The target is a TetR/AcrR family transcriptional regulator, or possibly one domain of it: MSALNEESRQIVASLAQRVGPDADTARIAQAIVSTLQAIDAALTPIIGQQGVAALYRRSLHLCASRHPRVAHLSDRVQASLDLKALDSVLVTESEADALLFGEVMLTTFYELLTTLIGPSLTARLLRDVWTPSLSDTSAQENSP

The starting antibody Fv, numbered sequentially along each chain, is: VH: EVKLQESGPSLVKPSQTLSLTCSVTGDSLSLLRWSWIRQFPGNRLEYMGFVFLSGVAIYNPSLKSRISITRDTSKNQYYLDLNSVTTEDTAVYYCANTRGAYWGQGTTVTVSS VL: DIELTQSPATLSVTPGNSVSISCRASQSVEFSSGRNFLFWYQQKSHESPRLLIKYASELLSGIPSRFSGSGSGTDFTLSINSVETEDLAVYFCQQNYDVVPTFGGGTKLEIK

Computed backbone of the complex, before any changes:
Amino acid sequence: MSALNEESRQIVASLAQRVGPDADTARIAQAIVSTLQAIDAALTPIIGQQGVAALYRRSLHLCASRHPRVAHLSDRVQASLDLKALDSVLVTESEADALLFGEVMLTTFYELLTTLIGPSLTARLLRDVWTPSLSDTSAQENSP
Amino acid sequence: EVKLQESGPSLVKPSQTLSLTCSVTGDSLSLLRWSWIRQFPGNRLEYMGFVFLSGVAIYNPSLKSRISITRDTSKNQYYLDLNSVTTEDTAVYYCANTRGAYWGQGTTVTVSS
Amino acid sequence: DIELTQSPATLSVTPGNSVSISCRASQSVEFSSGRNFLFWYQQKSHESPRLLIKYASELLSGIPSRFSGSGSGTDFTLSINSVETEDLAVYFCQQNYDVVPTFGGGTKLEIK
């Protein structure tokens, strides 16, 4: 990816907002995992759990050359995402490497989905994933 | 290798429901959206709609009130129902995968009294 | 809806000569990555359509190199260099940018 497109810039900005200004590697890993959980929730009702897992596995594989410690995770993915395993690997990375992984992984995932279902439907299905209000509105623990 | 095969009646009377089956062989059903496409006399192609593995379907707006696309993953089949047909629905009907790499052979359906 | 307009409707060509087929979209089919969601199909008599070119310019494996695709945004071209008699077919463009894909009206290639 020699140049960011509009969607990649949106994804990078969304991740940066979830991470915040004083993030350590654990916070960065949390932001990446939370974003992938939101993607899984948005897509599973449409393409199925196996469809999301296949995209996740492919995205991990494509990221493996730059992030060799995640390479083995793609072989473990079957019918569902194993985001605890991803978190465990990411918290051992530097802050820069974890953030770069998140940016590349999420943009790769978006591009793969786009090749399967086209740009308009991809944008529709993932619209709410990139807004910071999704993570903020998860404060449903404030219910009466 | 993925193979698709359409089946169903070749003649349907006006006002009836056209019902077709696409049978899929090979290991393809889990990852792709599955489509119905028809070709009118004179070669014009129309994308009718598609269904995802979940059973969620999206239809061409021109057909939305008349079309239903469903699937049965245990049989590796998906289905087209087109209600209230007219002679304008006479066409060759294809099933195809979303990426366009695999098409069935097509089945000719004539709508006639 | 994204409409695709193909021209010409019919081409007649002597084997060995080259042809070009135009496809014009009513809205851009270029994704912000630069990838164009425009596809070319060949359909021979009594056969199903066969995908030739994906993403405007990417030739599928097994398709002869005399076929090529070009263009971006709204204007696309399928080119056949040194047409052969086996190339007698109808050619369609198709977009997969929008929620419901659409096809061009087709271009019939006749061999003299």

All structures and binding effects described here come from computation, not from measurement.

What happens when light F37, in CDR-L1, becomes tryptophan? Light F37W brings a large predicted loss. The phenylalanine rests against target T114, T115 and P119, where one helix ends and the next begins. With tryptophan, the model cannot place the antibody on the target with confidence, so there are no new contacts to read. The double ring may be too big for this spot. The starting design remains the baseline.

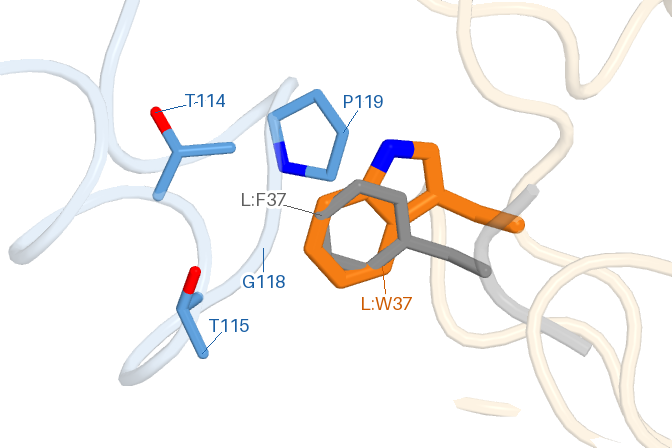
Light F37W beside target T114, T115, G118 and P119, with the old side chain in gray, the new one in orange and target residues in blue. Dashes in these pictures mark polar contacts in a single prediction; the discussion ignores those that don't recur across predictions.

Does a hydroxyl on light F31, in the same loop, make a difference? Light F31Y is predicted to be helpful. The phenylalanine lies against target E7, Y110, T114 and P119. Tyrosine keeps three of these partners and trades Y110 for E111, which it both touches and hydrogen bonds to. The gain probably comes from keeping the ring while offering a donor to a nearby acidic side chain. This design becomes the baseline.

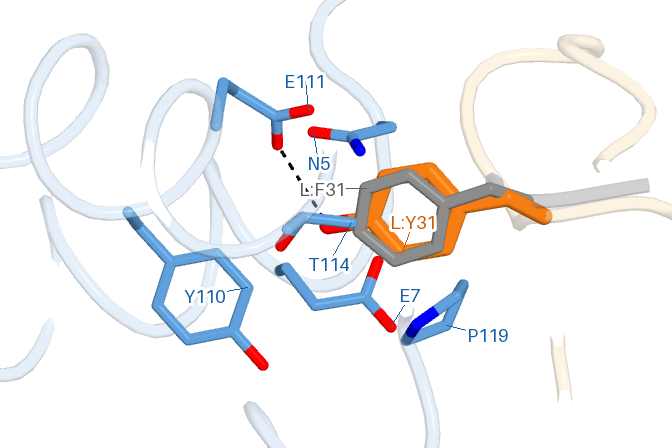
Light F31Y among target N5, E7, Y110, E111, T114 and P119.

How does the design respond to a negative charge at light S33, also in CDR-L1? Light S33E is predicted to be harmless, though no help either. The serine touches target N5, near the start of the target chain. Glutamate finds no lasting partner, and neighboring light S32 loses its hydrogen bond to N5. These particular contacts seem to be dispensable. The baseline keeps its serine.

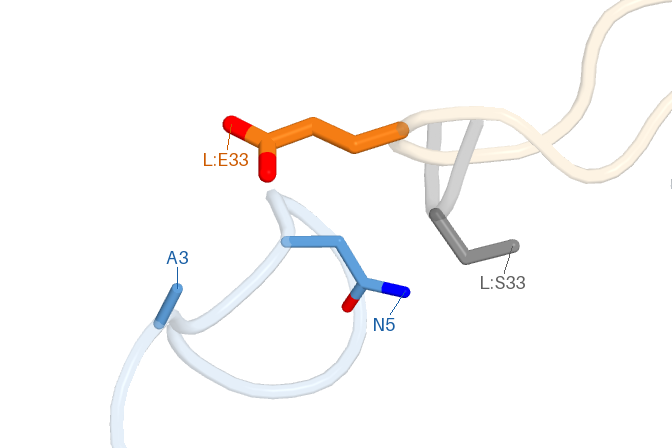
Light S33E near target A3 and N5.

What about proline in place of heavy S54, in CDR-H2? Heavy S54P underperforms badly in silico. The serine sits against target I46 and hydrogen bonds to the backbone of target P45 and I46, near the end of a helix. The proline variant yields no reliable complex. Proline has neither a hydroxyl nor a backbone NH to donate, and it restricts the loop's shape, so it plausibly cannot reproduce this fit. The mutation is dropped.

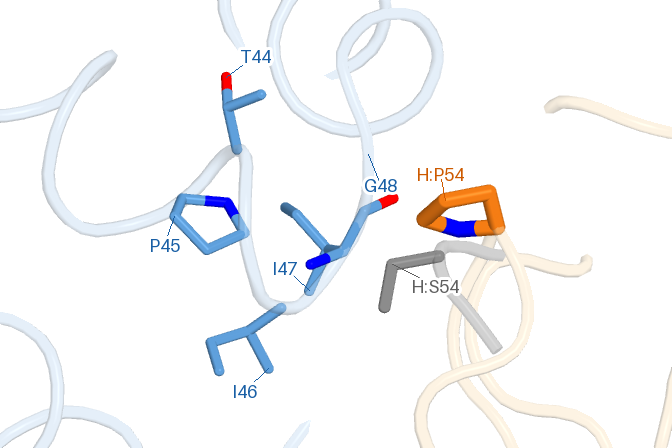
Heavy S54P, laid onto the earlier design's pose, with target T44 through G48.

How does histidine fare at light position 33? The predicted effect of light S33H is negative. Where serine touches only target N5, histidine also reaches target A3 and hydrogen bonds to its backbone. The contacts do not explain the loss, but they do show that an extra hydrogen bond is no guarantee of a better design. Serine stays.

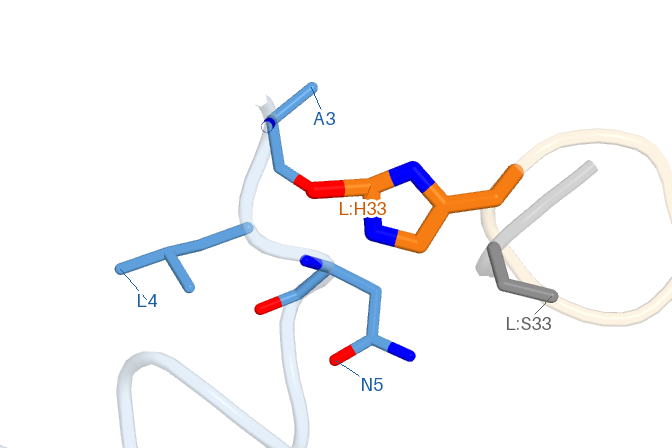
Light S33H next to target A3, L4 and N5.

What if light Y31 becomes asparagine? With light Y31N, the antibody is far less likely to bind, by the model. Tyrosine spans target E7, E111, T114 and P119 and hydrogen bonds to E111, whereas the asparagine variant has no dependable placement on the target. Asparagine can form hydrogen bonds too, but it is short and has no ring. Since phenylalanine also supports a modelled complex, the aromatic surface looks like the main requirement, with the hydroxyl as a bonus. The tyrosine is retained.

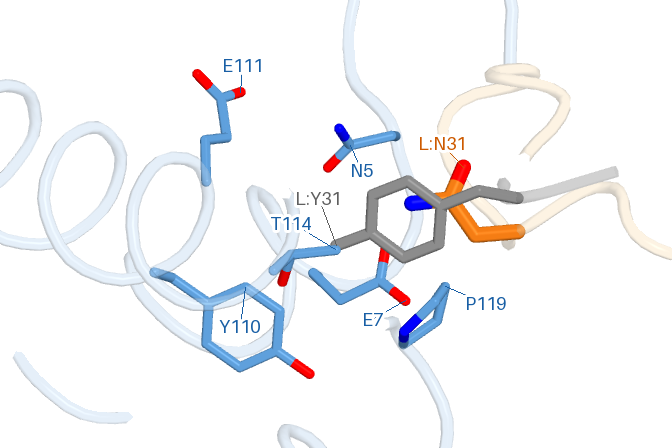
Light Y31N with target N5, E7, Y110, E111, T114 and P119.

And histidine at heavy position 54? Heavy S54H is predicted to be harmful. Histidine lies against target P45, I46 and G48, and its backbone hydrogen bonds to that of I46, but the serine's bond to P45 is gone. Across the interface, light F37 picks up contact with target T115, while light Y31 loses both its contact and its hydrogen bond with target E111. The larger side chain may nudge the antibody enough to disturb the other chain's fit. The baseline is unchanged.

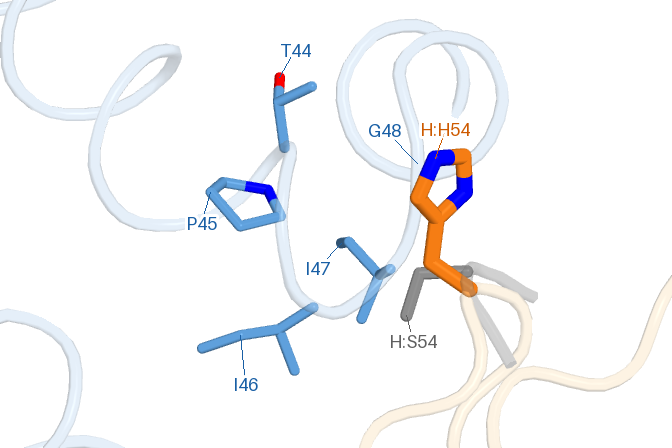
Heavy S54H alongside target T44 through G48.

What does swapping light E30 for leucine do in CDR-L1? Light E30L outperforms the baseline in silico. Neither side chain makes steady contact with the target, so direct interactions cannot account for the gain. Leucine might help shape the loop that carries light Y31 and S32, or removing a negative charge might suit a target patch that includes E7 and E111. Both ideas are speculative. Light L30 joins Y31 in the new baseline.

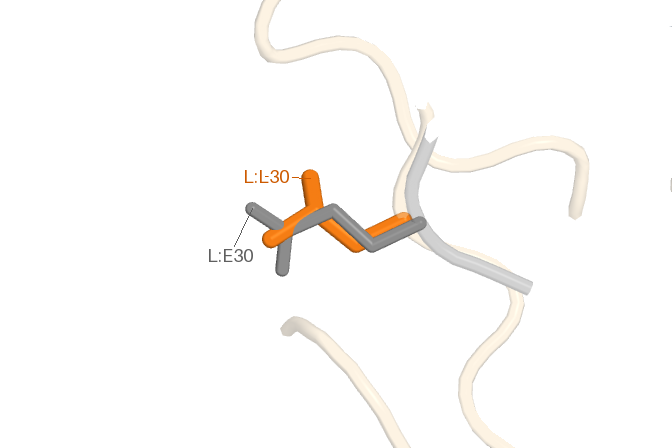
Light E30L, with no target residue close enough to be drawn.

What happens when heavy R99, in CDR-H3, gives way to glutamine? Heavy R99Q delivers a predicted gain. The arginine leans on target L116, but it also brings its positive charge close to that of target R58. Glutamine is neutral and still long enough to keep the L116 contact. The likely benefit is relief from repulsion with no loss of packing. Heavy Q99 is carried forward into the baseline.

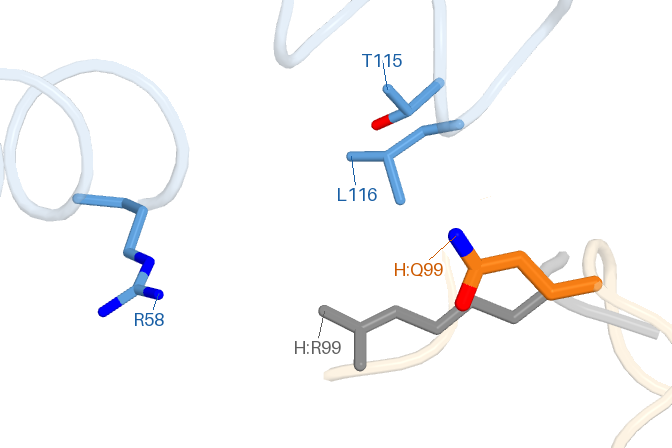
Heavy R99Q near target R58, T115 and L116.

How does leucine do at heavy position 54? The predicted effect of heavy S54L is strongly negative. Leucine touches target P45 and G48 and has a backbone-to-backbone hydrogen bond with target I46. However, the serine's bond to P45 and its packing against I46 both disappear, and the antibody shifts on the target. Together with proline and histidine, this suggests that the site needs a small donor that can tuck in against the target backbone. Serine remains in the baseline.

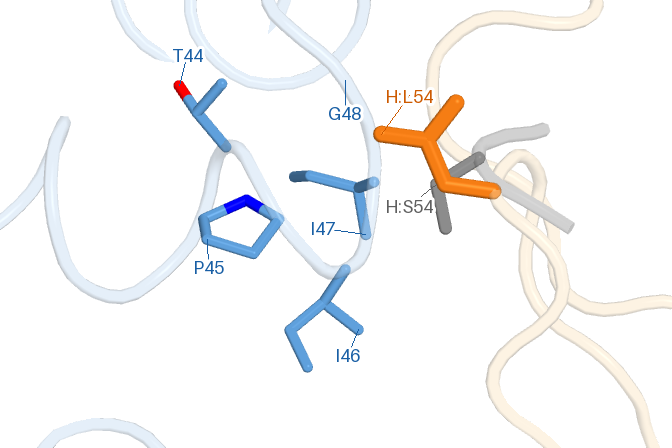
Heavy S54L beside target T44 through G48.

What if light S32, in CDR-L1, is trimmed to glycine? Light S32G underperforms in silico. The serine rests on target N5 and hydrogen bonds to both N5 and E7, while glycine only grazes N5. Because the bond to N5 vanishes at no apparent cost in light S33E, the loss here may owe more to the missing E7 bond, the reduced packing or a floppier loop. The mutation is not kept.

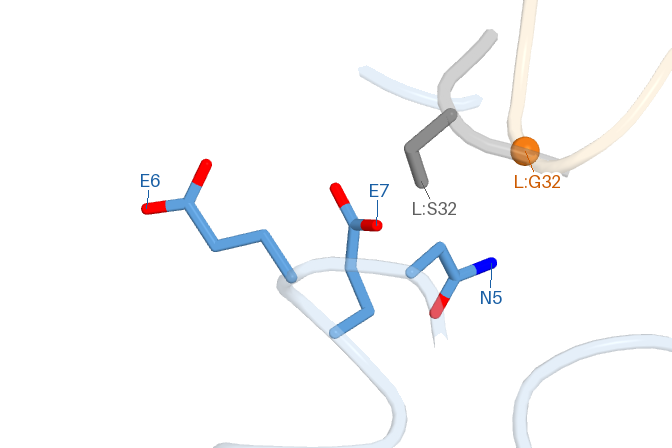
Light S32G with target N5, E6 and E7.

What is the effect of proline at heavy F52, in CDR-H2? Heavy F52P is predicted to be very harmful. The phenylalanine nestles against target I46, I47 and L121, a hydrophobic patch formed by separate helices. With proline, the model finds no convincing way to dock the antibody. The mutation removes the ring that covers this patch and may also distort the loop holding heavy S54. The baseline stands.

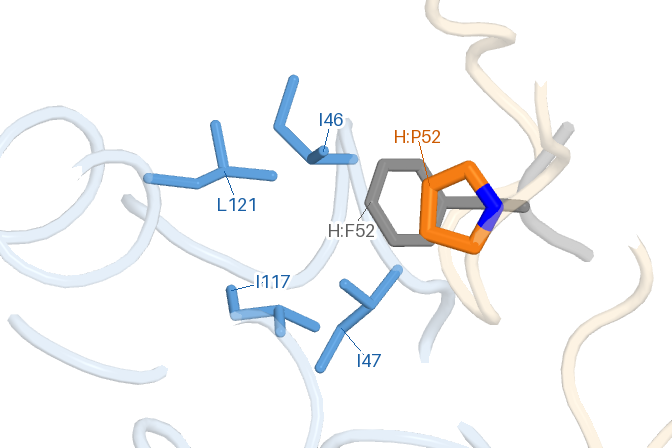
Heavy F52P, laid onto the earlier design's pose, with target I46, I47, I117 and L121.

How does tryptophan compare at that same position? Heavy F52W makes the design much less likely to bind, by the model. It keeps the phenylalanine's contacts with target I46, I47 and L121 and adds target I117, so the contacts alone give no reason for the loss. Perhaps the bulkier ring fits only with strain, or its polar NH is poorly suited to such greasy surroundings. Phenylalanine stays.

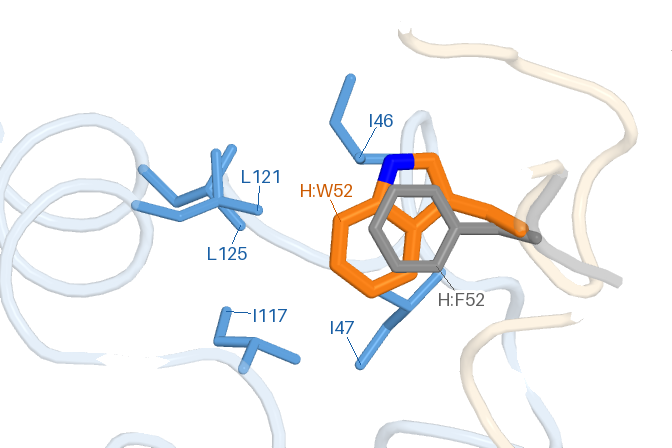
Heavy F52W among target I46, I47, I117, L121 and L125.

Does replacing light R35 with leucine matter in CDR-L1? Light R35L is predicted to be neutral. The arginine only brushes target T115, and leucine makes no consistent contact. Heavy Q99 gains a hydrogen bond to the backbone of target T115, without a net benefit. Light position 35 appears to be peripheral, and the baseline keeps its arginine.

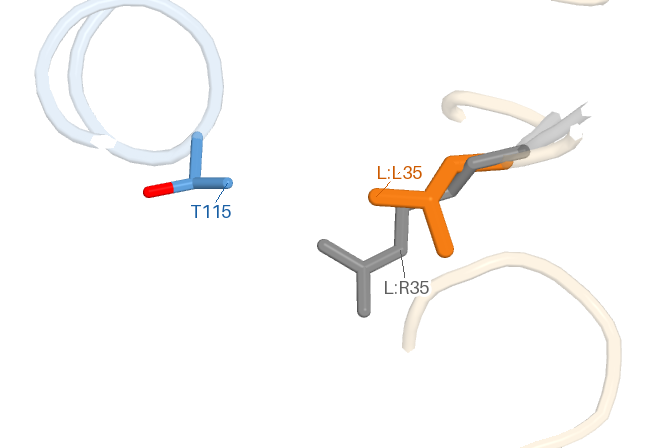
Light R35L near target T115.

The best design overall combines light F31Y, light E30L and heavy R99Q. It far outperforms the starting antibody in silico, and its interface is modelled with confidence. Its sequence is: VH: EVKLQESGPSLVKPSQTLSLTCSVTGDSLSLLRWSWIRQFPGNRLEYMGFVFLSGVAIYNPSLKSRISITRDTSKNQYYLDLNSVTTEDTAVYYCANTQGAYWGQGTTVTVSS VL: DIELTQSPATLSVTPGNSVSISCRASQSVLYSSGRNFLFWYQQKSHESPRLLIKYASELLSGIPSRFSGSGSGTDFTLSINSVETEDLAVYFCQQNYDVVPTFGGGTKLEIK

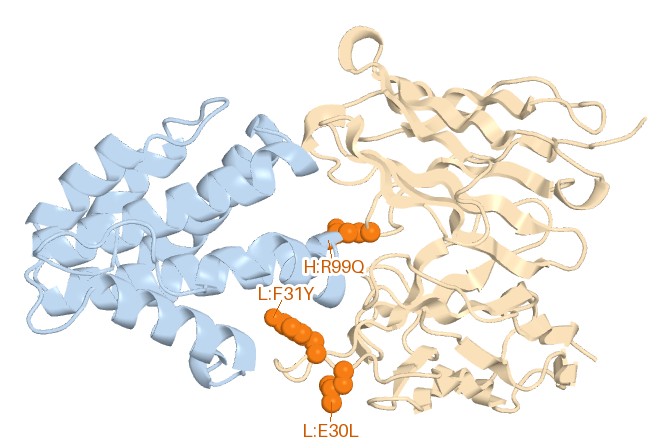
The whole final complex, with the target in pale blue, the antibody in pale orange and the side chains that differ from the start as orange spheres.

For this target, the predictions favor a closely fitted hydrophobic surface with a few well-placed hydrogen bonds. On the heavy chain, they favor phenylalanine at position 52 against target I46, I47 and L121, a small serine at 54 bonding to the backbone of target P45 and I46, and neutral glutamine at 99 against target L116. Heavy L32, R33, F50 and V56 also cover the target's hydrophobic residues, although no trial tests them.

On the light chain, the predictions favor tyrosine at position 31, with its ring against target T114 and P119 and a hydrogen bond to target E111. Serine suits position 32, facing target N5 and E7, and phenylalanine suits 37, over target T114, T115, G118 and P119. Leucine is preferred to glutamate at 30, for reasons that remain unclear. Light Y97 and V99, also untested, hold the target stretch from P119 to L121.

The predictions argue against tryptophan at heavy 52 or light 37, proline at heavy 52 or 54, bulk at heavy 54, and a positive charge near target R58. They also discourage giving up the ring at light 31 or the side chain at light 32. Light 33 tolerates glutamate better than histidine, and light 35 accepts leucine, but none of these swaps brings a predicted gain.